Side-chain replacements in a nanobody against a VapC toxin

The target was a bacterial VapC family toxin from a type II toxin-antitoxin system. Its modelled binding site spanned helices and neighbouring loops, with a mixture of hydrophobic, polar and charged side chains.

Target sequence: MARYLLDTHTLLWHLEESAELPIMVRELLLQPTNQVFISVASWWEMAIKLSIGKLNTRAPLAQLMQLADQGYFKSLAIEPSHLLQLAQLPFPANGHRDPFDRLLIAQAQAENLTLLSRDAKFDAYSVQRLS

Starting nanobody sequence: EVQLVESGGGLVQAGGSLRLSCAASGFTISNRDMYWYRQAPGKEREWVAAISGGGSTAYADSVKGRFTISRDNSKNTVYLQMNSLKPEDTAVYYCNVALKTSYGTTVPYWGQGTQVTVSS

A model of the two together, with the target as the first chain:
Amino acid sequence: MARYLLDTHTLLWHLEESAELPIMVRELLLQPTNQVFISVASWWEMAIKLSIGKLNTRAPLAQLMQLADQGYFKSLAIEPSHLLQLAQLPFPANGHRDPFDRLLIAQAQAENLTLLSRDAKFDAYSVQRLS
Amino acid sequence: EVQLVESGGGLVQAGGSLRLSCAASGFTISNRDMYWYRQAPGKEREWVAAISGGGSTAYADSVKGRFTISRDNSKNTVYLQMNSLKPEDTAVYYCNVALKTSYGTTVPYWGQGTQVTVSS
């Protein structure tokens, strides 16, 4: 039983049935035997980007949230332990500086989750990544 | 009332084919992920195939290349085409959906199943 955390792009690609989502990841997400988590941080990032016109989606955010609830995906809240992990997270030279991505890294570390992401910048941190 | 009713099971010789149907009522399957599971005697229920609302599919390794899941939203029905059947495919086959309740909890619904028996 593998435990995964989606990054924001992977989540959106899944919900929109995008061809950008790698076939292996698509199959992992459809297998109900896998534990797949969606962080509130990803919804927060999407909400901000939509509100400032820096993201276009095929459906309104409420409908995307509803689609995410129709599978066996689990919601991952932001807990104090995740914030403690984030506060200690270094700034590697080739790593992410984006606060949303850094929170996802901290959550993955604190909860021992493998990130499903095509972004190799996550590899600068102590976290496992599949693409 | 949410109901899933499987049909199309039966006895078939190894190498043969069957098509299972799952008729849904009490909800629309449009834009929903739908699943097939199976349970052989003395074994735990195991996942077989999934189809997303958008038509993307995934299969358990044991059935890849032999089984095809499909949907017909106009008939509110999901299908499982099973080809090149083997005796180890003998099982009761179940249709499954997970729906969000009015309380926000996701609940799995199951049909009563249809028996598939593959003789050598």

Residues were numbered sequentially along each chain, without an antibody numbering scheme. All structures were computed, so every effect on binding is a prediction rather than a measurement.

In the starting model, the nanobody's CDR2 lay against target Glu17, Arg26, Glu27 and Leu30, while CDR1 and CDR3 between them met target Pro32, Asp69, Gln70 and Tyr72. Framework residues added contacts with target Glu27, Gln31 and Pro32. This nanobody served as the current lead at the outset.

The first design changed Ser52 to Tyr in CDR2, and computed binding went down sharply. The serine had formed a hydrogen bond with target Glu17, whereas the variant could not be placed reliably on the toxin. The large ring may have been hard to accommodate in this version of the interface. Ser52 was kept.

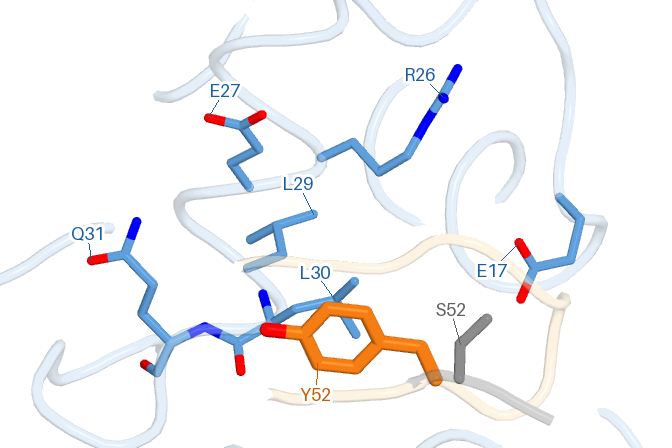
Ser52 to Tyr, overlaid on the earlier pose near target Glu17, Arg26 and Leu30, with the old side chain gray, the new one orange and target residues blue. Dashes in these pictures mark polar contacts in a single prediction; the text goes by what most predictions agree on, which may be fewer bonds.

Replacing Gly53 with Ser in CDR2 left computed binding about the same. Glycine had only grazed target Glu17, and serine found no consistent partner, so its hydroxyl apparently had little to offer. The current lead stood.

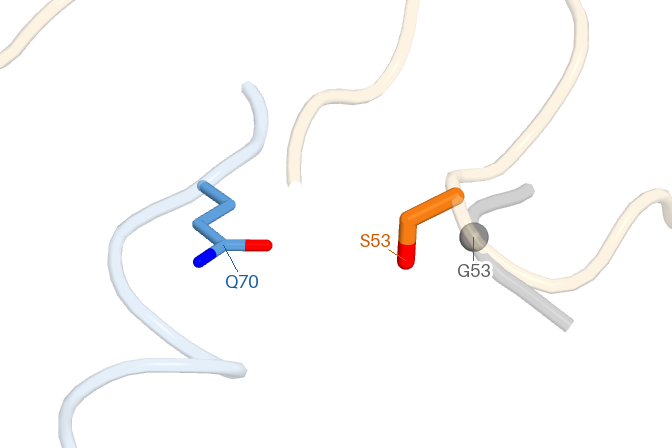
Gly53 to Ser, shown with target Gln70.

Ala58 to Asn, also in CDR2, was predicted to diminish binding greatly and was dropped. The alanine methyl had rested against target Glu27 and Leu30, and with asparagine no dependable pose emerged. A close fit against that helix probably left little room for a longer, polar side chain.

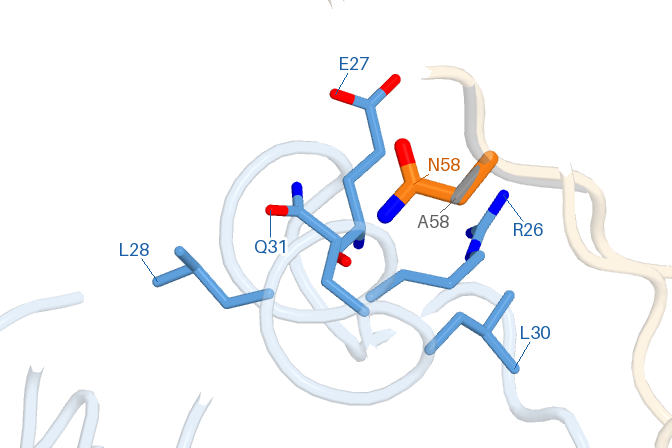
Ala58 to Asn, overlaid on the earlier pose beside target Glu27, Leu30 and Gln31.

With Ala98 to Pro in CDR3, the nanobody was predicted to bind more tightly. Alanine had touched target Tyr72, and proline reached Gly71 as well. In CDR1, Arg32 gained a hydrogen bond to target Gln70, while Asp33 met Gly71 and made a backbone-to-backbone hydrogen bond with Gln70. Proline restricts the backbone and adds nonpolar surface, which may have settled both CDRs against this target loop. This design became the current lead.

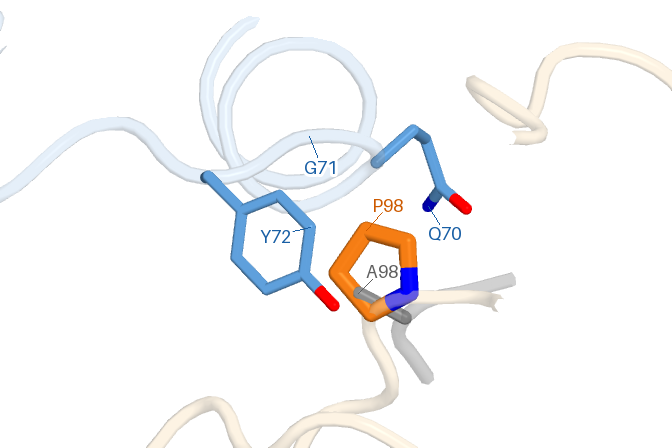
Ala98 to Pro beside target Gln70, Gly71 and Tyr72.

Asp33 to Tyr in CDR1 was predicted to boost binding. Aspartate had contacted target Leu30 and Gly71, besides its backbone bond to Gln70. Tyrosine lay against all three, extended to target His14 and Phe73, and hydrogen-bonded to His14. A neutral ring with a polar tip plausibly suited this partly hydrophobic patch better than a short, charged group.

Elsewhere, two starting interactions returned: the hydrogen bond from binder Ser56 to target Glu17 and the salt bridge from binder Lys64 to target Glu27. Binder Arg32 lost its contacts with target Gln70, and Ser52 its contact with target Leu30. Tyr33 joined Pro98 in the current lead.

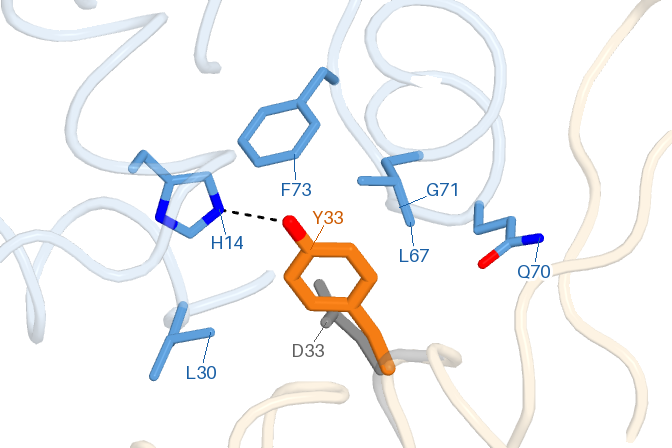
Asp33 to Tyr among target His14, Leu30, Gln70, Gly71 and Phe73.

The design carrying Asn96 to Tyr in CDR3 was expected to be a much weaker binder. Both side chains hydrogen-bonded to target Tyr72, and the new ring also leaned against it. However, binder Pro98 lost contact with target Gly71, and binder Pro108 with target Tyr72. The extra bulk seemed to gain its own contact by displacing other parts of CDR3, and Asn96 stayed.

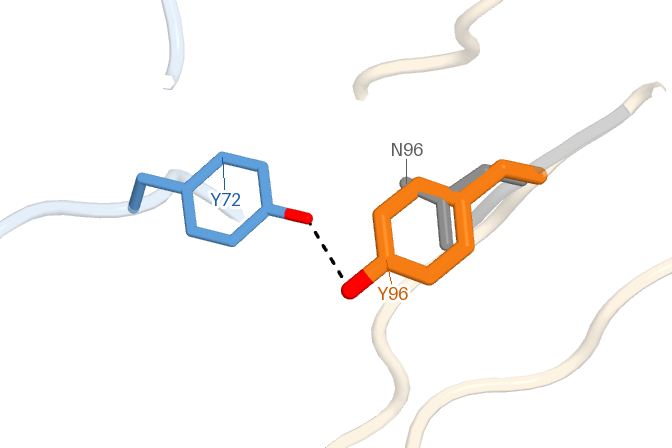
Asn96 to Tyr next to target Tyr72.

Val97 to Tyr in CDR3 made no appreciable difference to predicted binding and was not adopted. Neither residue had more than marginal contact with target Tyr72, which suggested that this side chain lay outside the working interface.

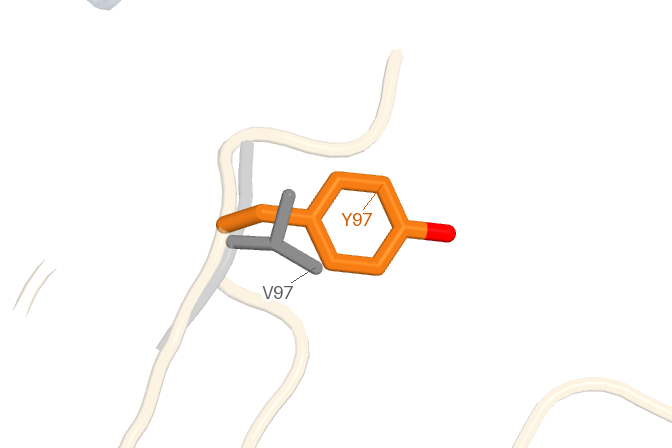
Val97 to Tyr, with no target residue near enough to be drawn.

When CDR1 Tyr35 was changed to Asn, computed binding went down. The ring had rested against target Pro32 and Tyr72, whereas asparagine only skimmed those residues and Leu30. The small amide probably lacked the reach and flat surface to cover the two target rings. Tyr35 was retained.

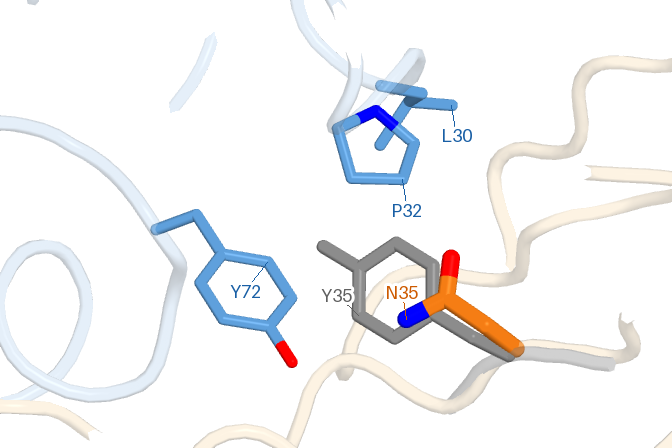
Tyr35 to Asn near target Leu30, Pro32 and Tyr72.

Tyr33 to Leu in CDR1 was inferior to the current lead by the score. Leucine lost the hydrogen bond to target His14 and the contact with Phe73, and only brushed Leu30, Gln70 and Gly71. Binder Gly54 gained a backbone hydrogen bond to target Glu17, but the salt bridge from binder Lys64 disappeared. Hydrophobicity alone appeared insufficient without tyrosine's length, ring and hydroxyl, and Tyr33 remained.

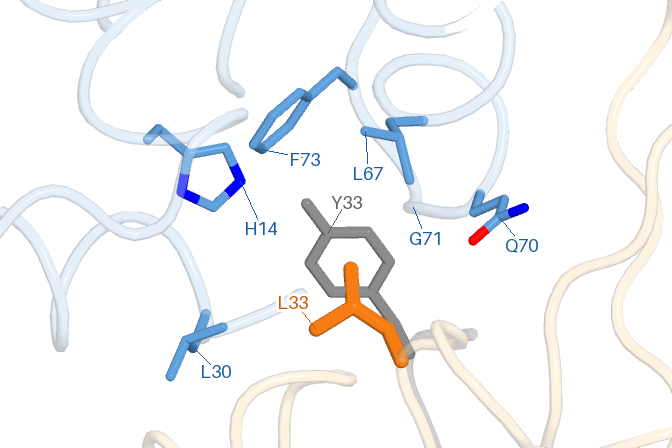
Tyr33 to Leu among target His14, Leu30, Gln70, Gly71 and Phe73.

Val97 to Ile in CDR3 was about level with the current lead by the score. Like valine, isoleucine hardly reached target Tyr72, consistent with a peripheral position. Binder Arg32 picked up a contact with target Gln70 without evident benefit, and valine was kept.

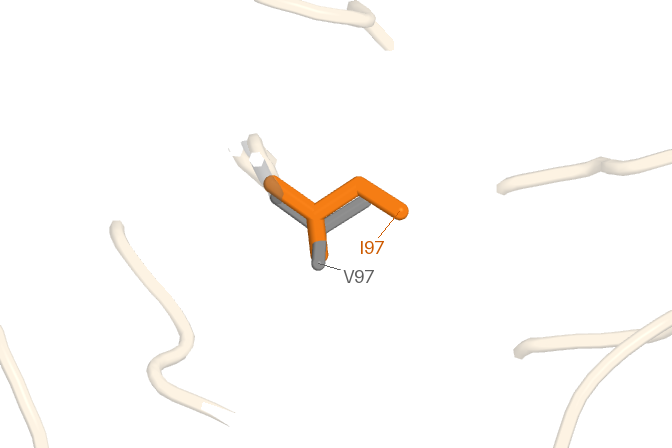
Val97 to Ile, with no target residue within drawing distance.

After Thr106 to Ser in CDR3, computed binding was essentially unchanged. Threonine had sat at the fringe of target Asp69, Gly71 and Tyr72, and serine formed hydrogen bonds to the backbone of Asp69 and Gly71. Such bonds replace ones made with water, which may explain why they brought no net gain. The replacement was not carried forward.

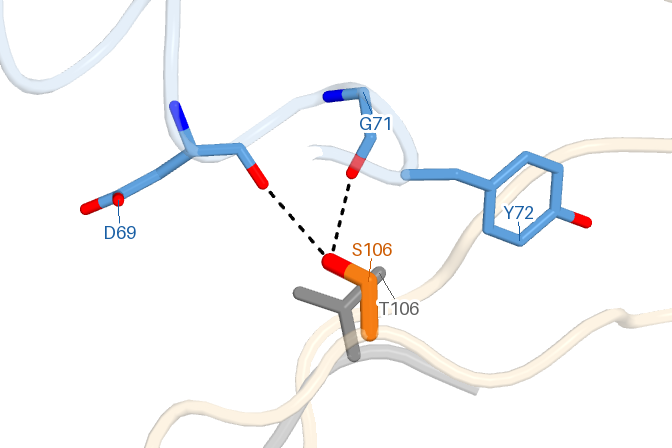
Thr106 to Ser beside target Asp69, Gly71 and Tyr72.

The design with Ala58 to Tyr in CDR2 was predicted to bind far more weakly. Alanine's fit against target Glu27 and Leu30 gave way to a complex with no reliable arrangement. Since both an amide and an aromatic ring had fared badly here, size was the likeliest shared cause. Ala58 stayed.

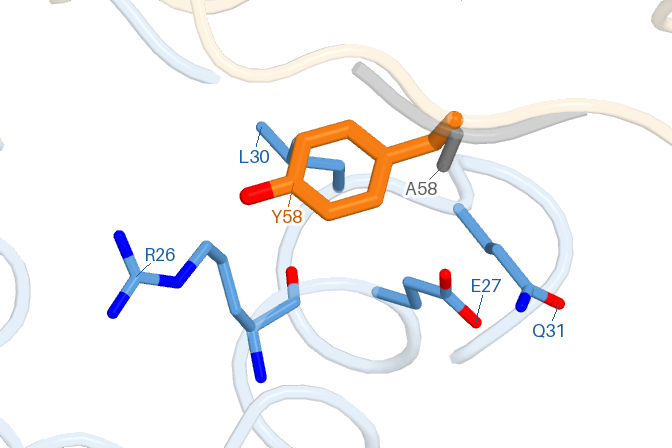
Ala58 to Tyr, overlaid on the earlier pose beside target Glu27, Leu30 and Gln31.

Ser52 to Tyr in CDR2, now made alongside Tyr33 and Pro98, was superior by the score and became the current lead. In place of serine's hydrogen bond to target Glu17, tyrosine lay against His14, Leu15, Glu17 and Leu30 and hydrogen-bonded to the Leu15 backbone. Target Glu17 gained bonds from the backbones of binder Gly54 and Ser56, and binder Arg32 touched target Gln70 again.

The same replacement had sharply lowered computed binding in the starting nanobody. Tyr33 also touched target His14 and Leu30 and may have helped form a seat for the new ring, although no design separated its influence from that of Pro98.

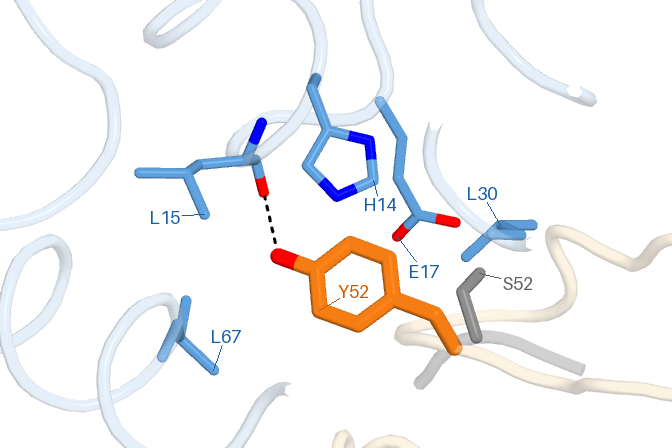
Ser52 to Tyr among target His14, Leu15, Glu17 and Leu30.

Tyr35 to Ile in CDR1 was predicted to diminish binding and was set aside. Of the ring's contacts with target Pro32 and Tyr72, isoleucine kept only a faint one with Pro32. Binder Tyr33 also shifted, leaving target His14 and Gln70 for Tyr72 and the Leu30 backbone, while binder Asn31 met target Leu67. With neither asparagine nor isoleucine an adequate substitute, position 35 seemed to need a broad ring.

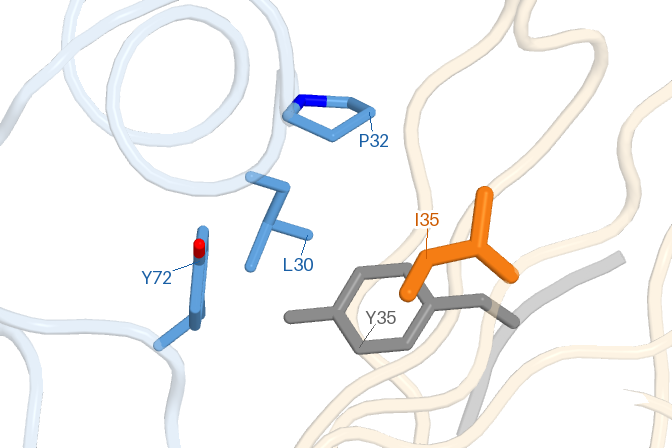
Tyr35 to Ile near target Leu30, Pro32 and Tyr72.

Computed binding went down with Tyr52 to Asn in CDR2. Asparagine hydrogen-bonded to target Glu17 and touched Leu30, but gave up His14 and Leu15. Binder Ser56 lost its backbone bond to target Glu17, and target Gln70 lost contact with binder Pro98 while gaining a hydrogen bond from Arg32. Like serine, asparagine was probably too short to span the patch, and Tyr52 was kept.

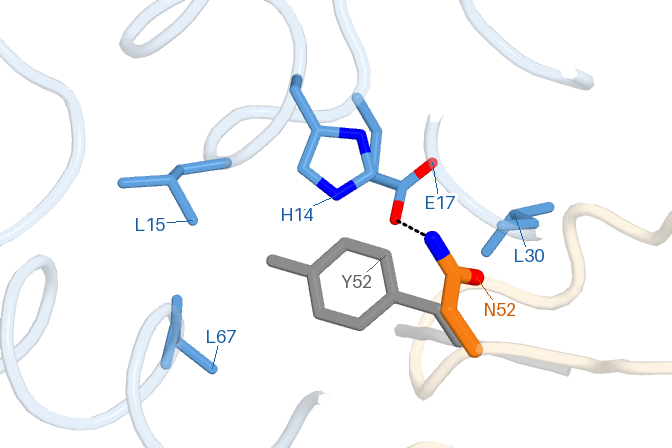
Tyr52 to Asn among target His14, Leu15, Glu17 and Leu30.

Pro108 to Gly in CDR3 gave a design expected to be a weaker binder. Proline had sat against target Tyr72, which glycine scarcely reached. Farther away, binder Tyr52 exchanged its interactions with target Leu15 for hydrogen bonds to His14. Lost nonpolar surface and a more flexible loop could both have contributed. The current lead was unchanged.

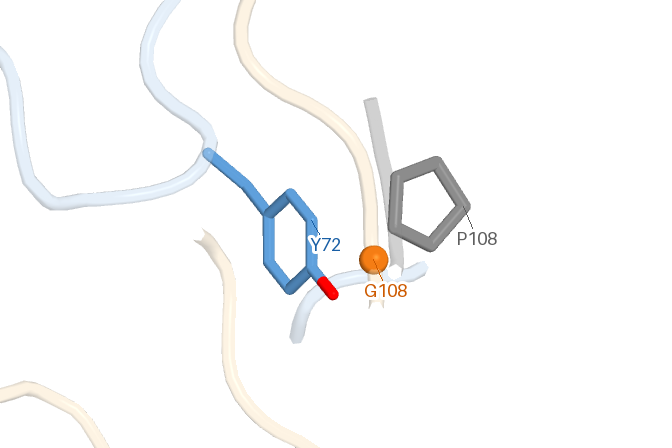
Pro108 to Gly next to target Tyr72.

With Pro98 to Trp in CDR3, computed binding went down steeply. Proline had fitted against target Gln70, Gly71 and Tyr72, but tryptophan made only glancing contact with Gln70. Binder Thr106 and Pro108 also parted from target Tyr72. The indole was probably too large for a space that had accepted alanine and proline, and the replacement was discarded.

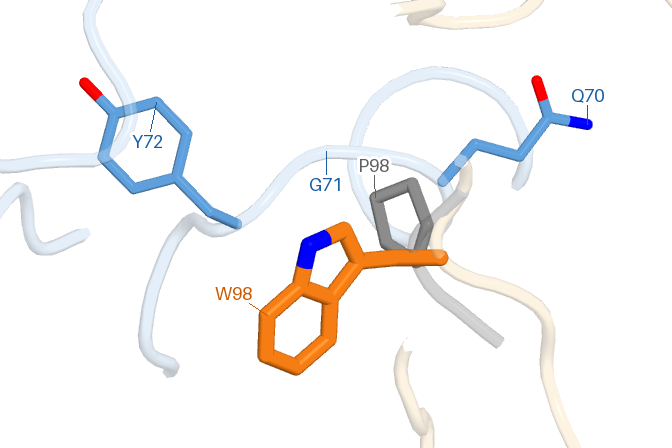
Pro98 to Trp beside target Gln70, Gly71 and Tyr72.

The best design overall combined Ala98 to Pro, Asp33 to Tyr and Ser52 to Tyr. It was predicted to bind far more tightly than the starting nanobody, and its interface was modelled with confidence.

Final nanobody sequence: EVQLVESGGGLVQAGGSLRLSCAASGFTISNRYMYWYRQAPGKEREWVAAIYGGGSTAYADSVKGRFTISRDNSKNTVYLQMNSLKPEDTAVYYCNVPLKTSYGTTVPYWGQGTQVTVSS

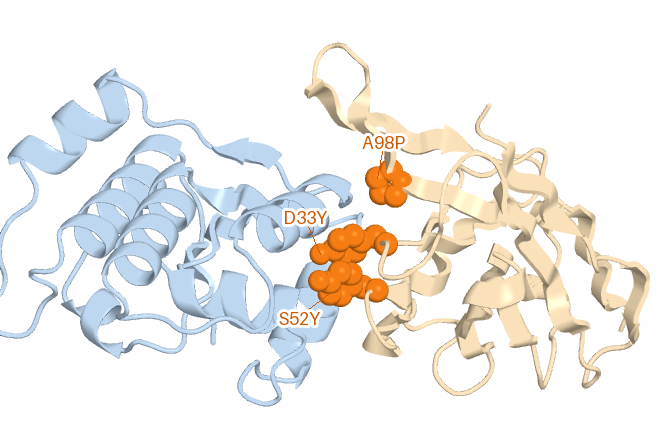
The final complex, with the target pale blue, the binder pale orange and the changed side chains Tyr33, Tyr52 and Pro98 as orange spheres.

Taken together, the predictions favored tyrosines at binder positions 33 and 52, where the rings covered the surface around target His14 and Leu30 while also making hydrogen bonds. Tyr52 was favored only once Tyr33 and Pro98 were present. Around target Tyr72, the preferred binder residues were an aromatic Tyr35, a compact hydrogen-bonding Asn96, and prolines at 98 and 108. Position 58 did best as a small alanine. In the final model, binder Gly54, Ser56, Lys64 and Lys100 partnered the site's acidic residues, and Trp47 and Ala50 covered target Leu30 to Pro32, though none of these positions was varied.

The replacements tried at binder positions 53, 97 and 106 offered no predicted gain. The predictions argued against adding bulk at 58 or 96, placing a large aromatic at 98, reducing 108 to glycine, or exchanging the tyrosines at 33, 35 and 52 for smaller side chains.